# Substitutions in a minibinder against a DUF2577 domain-containing protein

The binder covers a largely hydrophobic patch of strands on a DUF2577 domain-containing protein from Eubacteriales. Around this patch, loops and a short helical stretch offer tyrosine rings, charged side chains and backbone groups for hydrogen bonding.

Target sequence: MKNPYSKLINHMREQGAKYNTPYVQIGIVVSEDPLTVKLGDLQISKDNLLVADYLLPDYKRKYSASGNLQFSENGSLGPTDSASVGDHGSHSHTLTGINIDTDHKQSGDLTLTDGLKKDDTVALIPTLDEQTYIILARLVSL

Starting binder: SGYAKMLRQQLKLVLKAIKEAGADSPFGVARIRLLEESIDELDAIDKEFEKLPDTEEAAEREMEKVAAVWDRLRREIEEAMHQ

In silico complex, binder last:
């Protein structure tokens, strides 16, 4: 299959001797723990990687959700708590059903449990001093 | 010469992947903004050099401008990761 960017890539290689070549690099995860990424034939260990927080395991995000909560139950639900009025004795009643139909709002943390996995494709950019690579995104083939 | 167009296309793919991941942390939001700004700047550079003859001098000037955007983007992303 022909690479539609082959001409541009070759031109950029020729110009790279004059300038740093500005392009995003594509790597493959070789190991999850310790995190290791392969860039061509080069292996980059975790000491030379920075990873975007949402690519780490157990990344947490805040969420809120709202909707309508509906619940109904038929049959015996048991007695109410005992109650008394003034100096009169306690008594209780039997509940025979309940119906709840109300708007509901909830919020909290959503934990994303998957991190980078072996064979994932990742987008990398080098830091300005080029000693470290930043993993910005997991890429998928469509 | 197409340097600005190529980097712009790469950054758009990265941006799409980041948005699909739903990055809502302060770093995620800052990075989306930085990528969008760089994409716009690269578009302007591409349009400027699209009008010029395809000479070695024009290609060198385009690469200088693209490299400046690239260096700034890398610096700002690295700074955002340390906050």
């Amino acid at each position: 299959m022909k690479n539609p960017y082959s001409k541009l890539i070759n031109h950029m290689r020729e110009q790279g001797a004059k300038y740093n070549t500005p392009y995003v690099q594509i790597g493959i995860v070789v190991s999850e723990d310790p995190l290791t990424v392969k860039l061509g034939d080069l292996q980059i260990s975790k000491d030379n990687l920075l990873v975007a927080d949402y690519l780490l395991p157990d990344y947490k995000r805040k969420y809120s959700a709202s909707g309508n909560l509906q619940f109904s139950e038929n049959g015996s639900l048991g007695p109410t708590d005992s109650a008394s009025v003034g100096d009169h004795g306690s008594h209780s009643h039997t509940l025979t059903g309940i119906n709840i139909d109300t708007d509901h709002k909830q919020s909290g943390d959503l934990t994303l449990t998957d991190g980078l996995k072996k064979d994932d494709t990742v987008a990398l950019i080098p830091t300005l001093d080029e000693q470290t690579y930043i993993i910005l995104a997991r890429l998928v083939s469509l | 010469s197409g340097y600005a167009k190529m980097l712009r296309q790469q950054l758009k793919l990265v941006l799409k992947a980041i948005k699909e991941a739903g990055a809502d942390s302060p770093f995620g939001v800052a990075r989306i903004r930085l990528l969008e700004e760089s994409i716009d700047e690269l578009d302007a550079i591409d349009k400027e050099f699209e009008k010029l003859p395809d000479t070695e001098e024009a290609a060198e000037r385009e690469m200088e401008k693209v490299a400046a955007v690239w260096d700034r983007l890398r610096r700002e992303i690295e700074e955002a990761m340390h906050q």

The binder has 83 residues in three helices. Helix 1 runs from target P22 to Y54, helix 2 meets target A52 and Y54, and helix 3 crosses from target P22 to I125, L128 and I134. All structures and binding outcomes here are computed rather than measured. Each variant is built on the template, meaning the best design so far, and is compared with it.

## Y3F and E64D

Binder Y3, in helix 1, has no steady partner, while E64, in helix 3, rests against target Y19. After these substitutions, the predicted affinity is much lower, and the binder cannot be placed reliably. Both changes are chemically mild, and the contacts do not explain so large a loss.

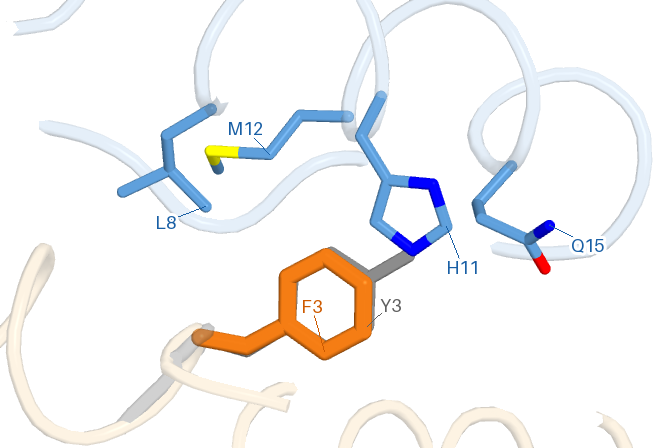
Y3F on the template's pose, with the old side chain gray, the new one orange, and target L8, H11, M12 and Q15 blue. In every panel, a dashed line is a polar contact in that particular model; the discussion ignores those that don't recur across predictions.

## M6Q and L11A

In helix 1, M6 makes no lasting target contact and L11 only grazes target V24. Note that this pair is expected to weaken the complex greatly. No dependable binding mode emerges. Both substitutions remove hydrophobic surface, which may support the binder's own fold.

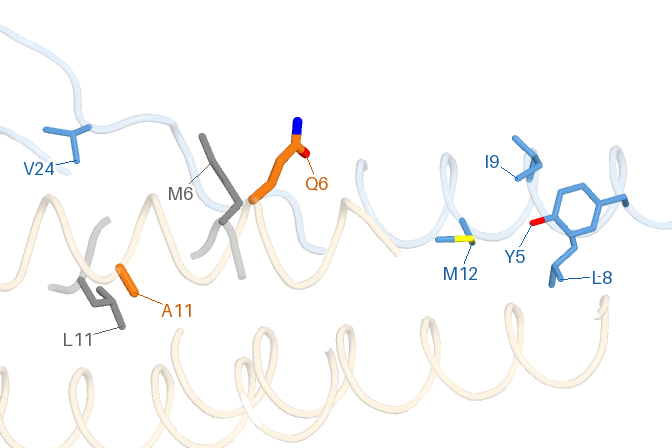
M6Q and L11A, with target Y5, L8, I9, M12 and V24.

## L7H and E64D

Binder L7, in helix 1, lies against target P22, and E64 against target Y19. Here the prediction is sharply reduced binding, with no settled placement. Polar histidine may suit the proline ring poorly, but E64D also appears in the first variant and could contribute to both losses.

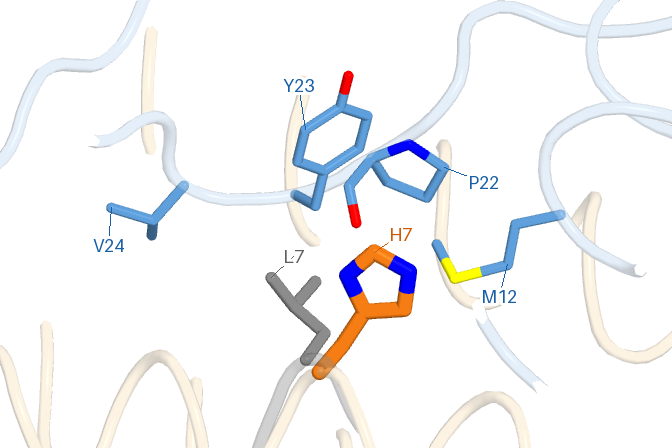
L7H on the template's pose, with target M12, P22, Y23 and V24.

## I18W and I77Y

I18, in helix 1, touches target Y54, and I77, in helix 3, covers target I134 and L136. With both made aromatic, the computed affinity is far lower and the complex is poorly defined. Crowding by either larger ring is a plausible cause.

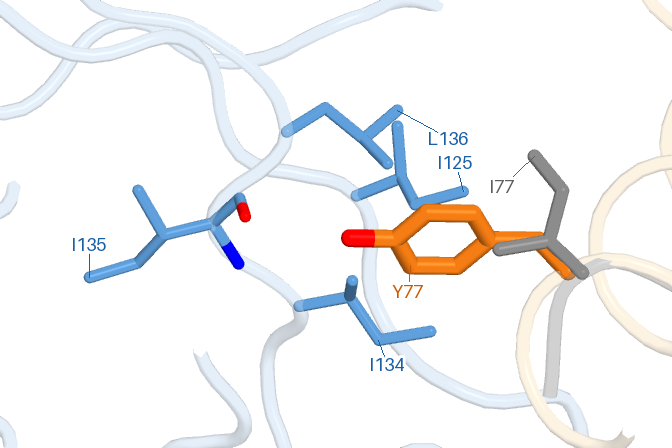
I77Y on the template's pose, with target I125, I134 and L136.

## E64F and R74L

Binder E64 contacts target Y19. R74, also in helix 3, lies along target I125, P126 and L128, hydrogen bonds to the backbone of P126 and T127, and forms a salt bridge with E130. The pair is expected to weaken the complex severely, and its geometry becomes uncertain. Leucine can make none of arginine's polar bonds, a likely cost, though E64F may add to it.

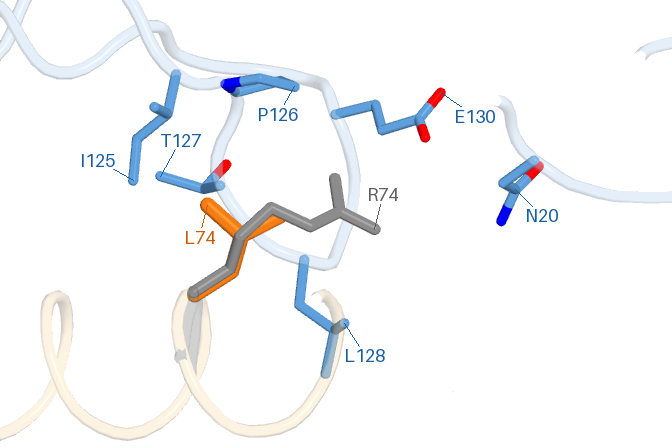
R74L on the template's pose, with target I125 to L128 and E130.

## Y3Q and R75D

Binder Y3 lacks a regular partner, and R75, in helix 3, leans on target L128. The predicted call is much weaker binding, without a trustworthy pose. Aspartate offers leucine less nonpolar surface and may repel target E130, but its effect cannot be separated from that of Y3Q.

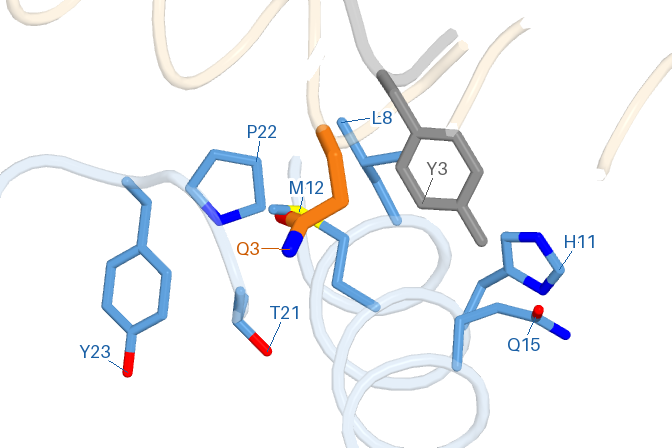
Y3Q on the template's pose, with target H11, M12, Q15, P22 and Y23.

## D24K and F27V

D24, in the loop after helix 1, brushes target Y59 and R61, while F27, in helix 2, sits against target A52. After these substitutions, the modelled affinity is much lower, and no clear arrangement is found. Lysine may repel target R61, or valine may be too short to replace the ring.

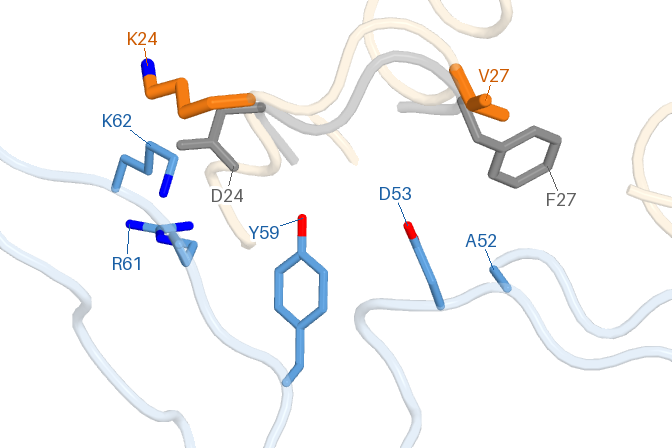
F27V and D24K on the template's pose, with target A52, D53, Y59, R61 and K62.

## Q9M and I18V

In helix 1, Q9 has no steady contact and I18 meets target Y54. This pair is expected to leave the complex about as stable as before, so the starting design remains the template. M9 finds no partner, and V18 lightly touches target Y54, L136 and A137. Position 18 seems to tolerate a smaller hydrophobic residue.

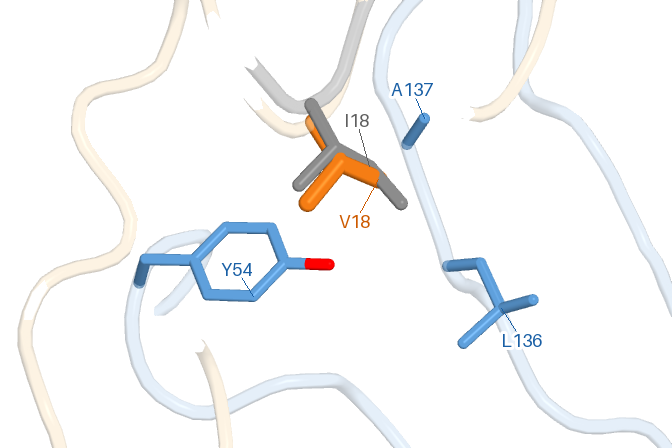
I18V, with target Y54, L136 and A137.

## A67Q and D71N

In helix 3, A67 makes no consistent contact and D71 rests on target L128. The prediction is enhanced binding, and this variant becomes the template. Q67 just reaches target N20 and P22, while N71 keeps the L128 contact. The gain may come from glutamine's longer reach, from removing a negative charge near the loop bearing target E130, or from both.

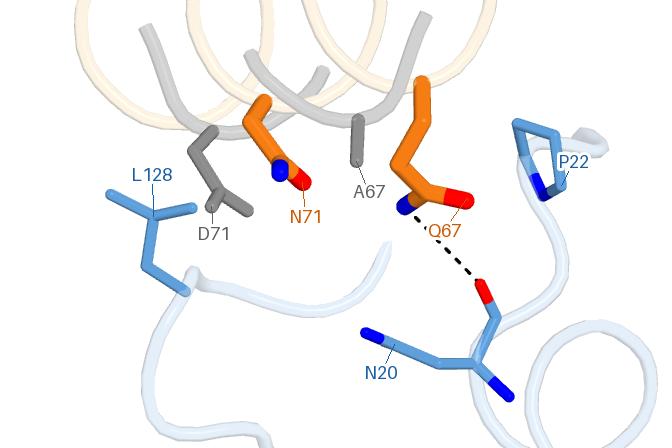
D71N and A67Q, with target N20, P22 and L128.

## Q67A and E78L

The new Q67 skims target N20 and P22, and E78, further along helix 3, touches target T127. After these substitutions, the predicted affinity is lower. A67 retains only a faint contact with target P22, while L78 meets target T127 and I134. That added hydrophobic contact apparently fails to make up for losing the glutamine, the glutamate or both.

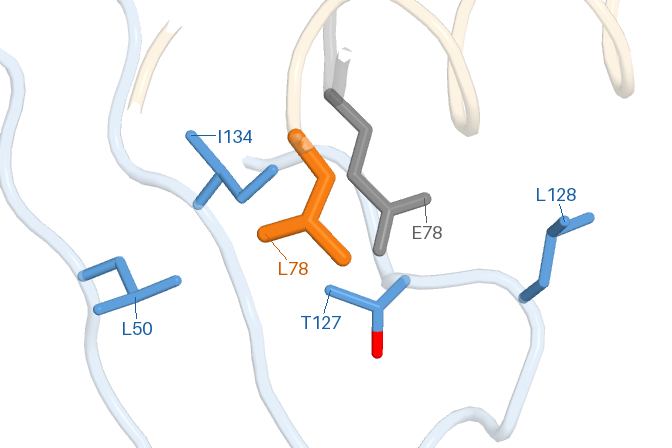
E78L, with target L50, T127, L128 and I134.

## A23F and N71D

Binder loop residue A23 sits against target Y54, and N71 against target L128. Note that this pair is expected to weaken the complex. F23 loses the tyrosine and only grazes target R61, while D71 still touches L128. The ring may not fit where alanine does, and the restored charge may also cost something.

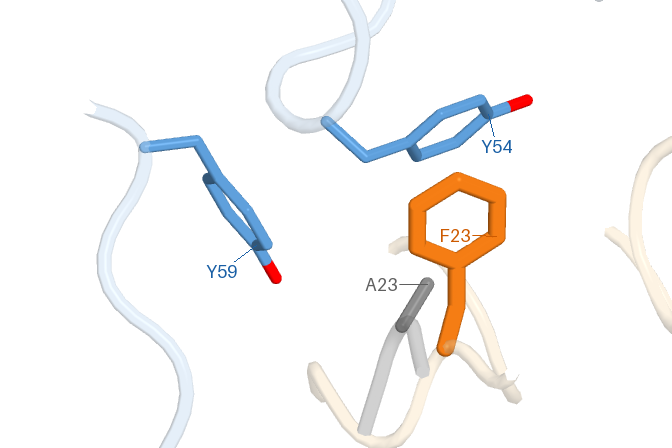
A23F, with target Y54 and Y59.

## A21W and R74H

A21, at the end of helix 1, touches target Y54 and hydrogen bonds through its backbone to target R61. R74 holds the target segment from I125 to E130. The predicted call is a large loss of binding, with no reliable placement. Histidine probably cannot span arginine's network, and tryptophan may crowd the other site.

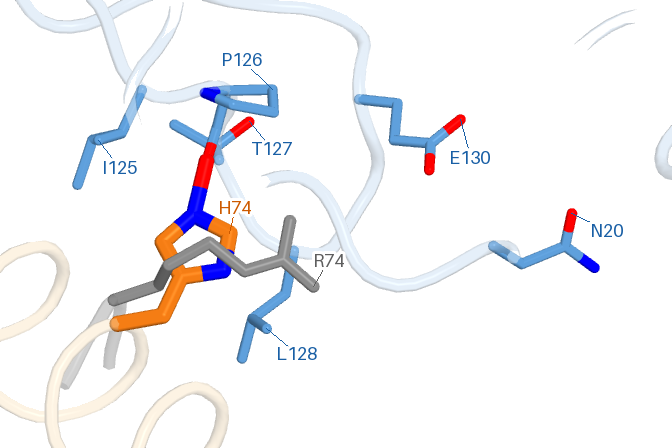
R74H, with target I125 to L128 and E130.

## M63F and I77F

In helix 3, M63 contacts target P22, and I77 target I134 and L136. With phenylalanine at both, the computed affinity is about the same, and the template stays. F63 touches target A17 and P22, and F77 target I125 and L136. Elsewhere, binder S25 gains a backbone hydrogen bond to target Y59, and F27 reaches target D53 and Y54. Position 77 can evidently hold a ring in this setting, but extra contacts need not improve predicted binding.

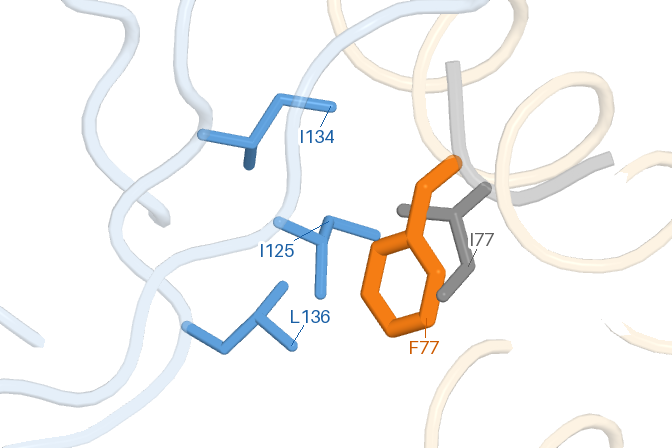
I77F, with target I125, I134 and L136.

## Y3V and Q10L

In this template, Y3 brushes target Y23. Q10, also in helix 1, lies against target Y23 and V24 and hydrogen bonds to the V24 backbone. The pair is expected to weaken the complex greatly, leaving its arrangement unresolved. Leucine cannot keep that hydrogen bond, a likely cause, although every variant that replaces Y3 also fares badly.

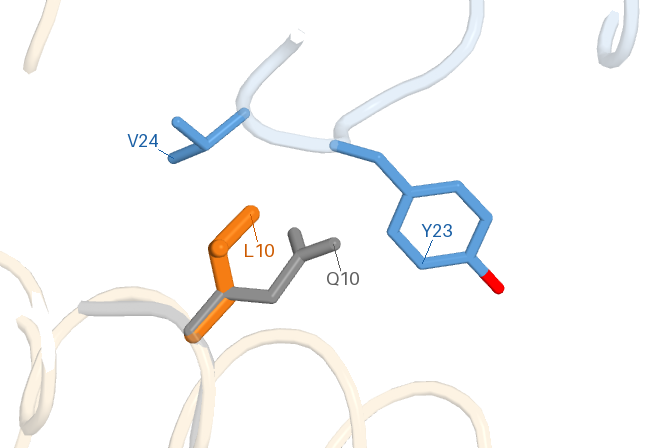
Q10L on the template's pose, with target Y23 and V24.

## F27T and R74I

Binder F27 touches target A52, while R74 bonds to target P126, T127 and E130. The prediction is far weaker binding, and no convincing pose appears. Isoleucine, like leucine and histidine, probably cannot stand in for arginine, though losing the F27 ring may matter too.

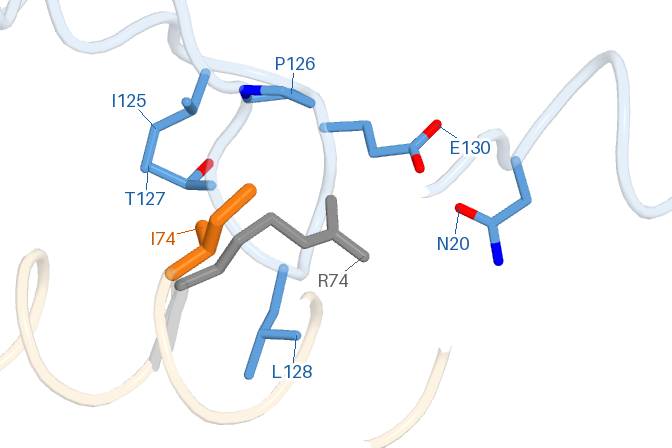
R74I on the template's pose, with target I125 to L128 and E130.

## K12A and R31A

K12, in helix 1, has no steady partner. R31, in helix 2, hydrogen bonds to target Y54 and lies against both Y54 and L136. After both become alanine, the predicted affinity is much higher, and this variant becomes the template.

Neither alanine makes a lasting target contact. Instead, binder G22 and S25 gain backbone hydrogen bonds to target Y59, and F27 settles against target Y54. Removing the long, charged R31 may let its neighbours fit more closely, although K12A could contribute through helix stability or overall charge.

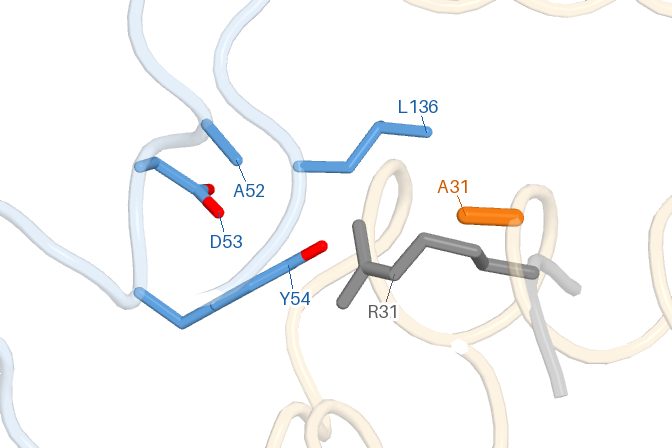
R31A, with target A52, D53, Y54 and L136.

## L13M and E50Q

Neither L13, in helix 1, nor E50, in helix 2, consistently touches the target. These substitutions are expected to leave the strength of the complex essentially unchanged, and they are not kept. M13 reaches target L139, binder D24 now rests on target R61, and Q50 has no partner. The new contacts may be too peripheral to matter.

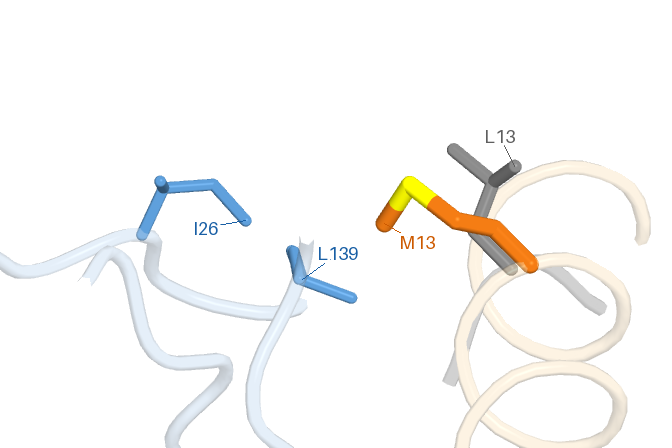
L13M, with target I26 and L139.

## The resulting design

The best design carries K12A, R31A, A67Q and D71N, and is predicted to bind far better than the starting design.

Final binder: SGYAKMLRQQLALVLKAIKEAGADSPFGVAAIRLLEESIDELDAIDKEFEKLPDTEEAAEREMEKVQAVWNRLRREIEEAMHQ

Its interface is modelled with confidence. Binder Q67 now hydrogen bonds to the backbone of target N20, and loop residues G22, D24 and S25 all hydrogen bond to target Y59.

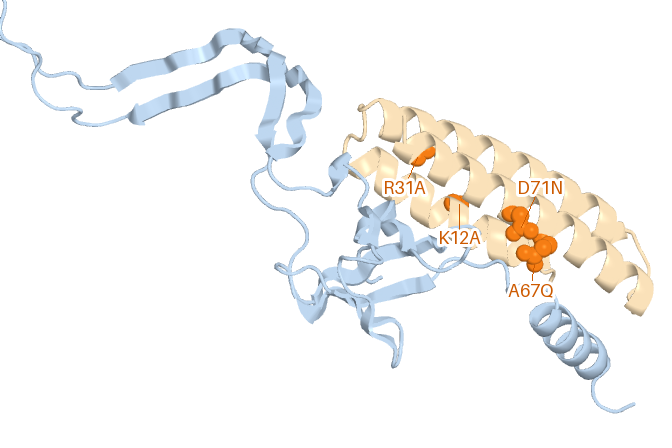
The whole final complex, with the target pale blue, the binder pale orange, and the side chains from K12A, R31A, A67Q and D71N as orange spheres.

## What this target wants from a binder

The predictions favor hydrophobic cover across the patch. Binder L7, V14, V66 and W70 together cover target P22 to V24, I18 and F27 meet target Y54 and L136, and I77 and M81 meet target I134. Of these, V14, V66, W70 and M81 are never varied, so their roles rest on contacts alone. Valine at 18 and phenylalanine at 77 appear tolerated.

Around the patch, the predictions favor polar side chains that reach the target's backbone: glutamine at binder positions 10 and 67, and arginine at 74, which also pairs with target E130. They also favor neutral asparagine at 71, small residues at 21 and 23, and alanines at 12 and 31, with the binder loop lying against target Y59.

Because the substitutions come in pairs, blame for any loss is an inference. With that limit, the predictions argue against replacing binder R74, Q10 or Y3, shrinking F27 or L11, making L7 polar, placing tryptophan at 18 or 21, or putting aspartate at 64, 71 or 75.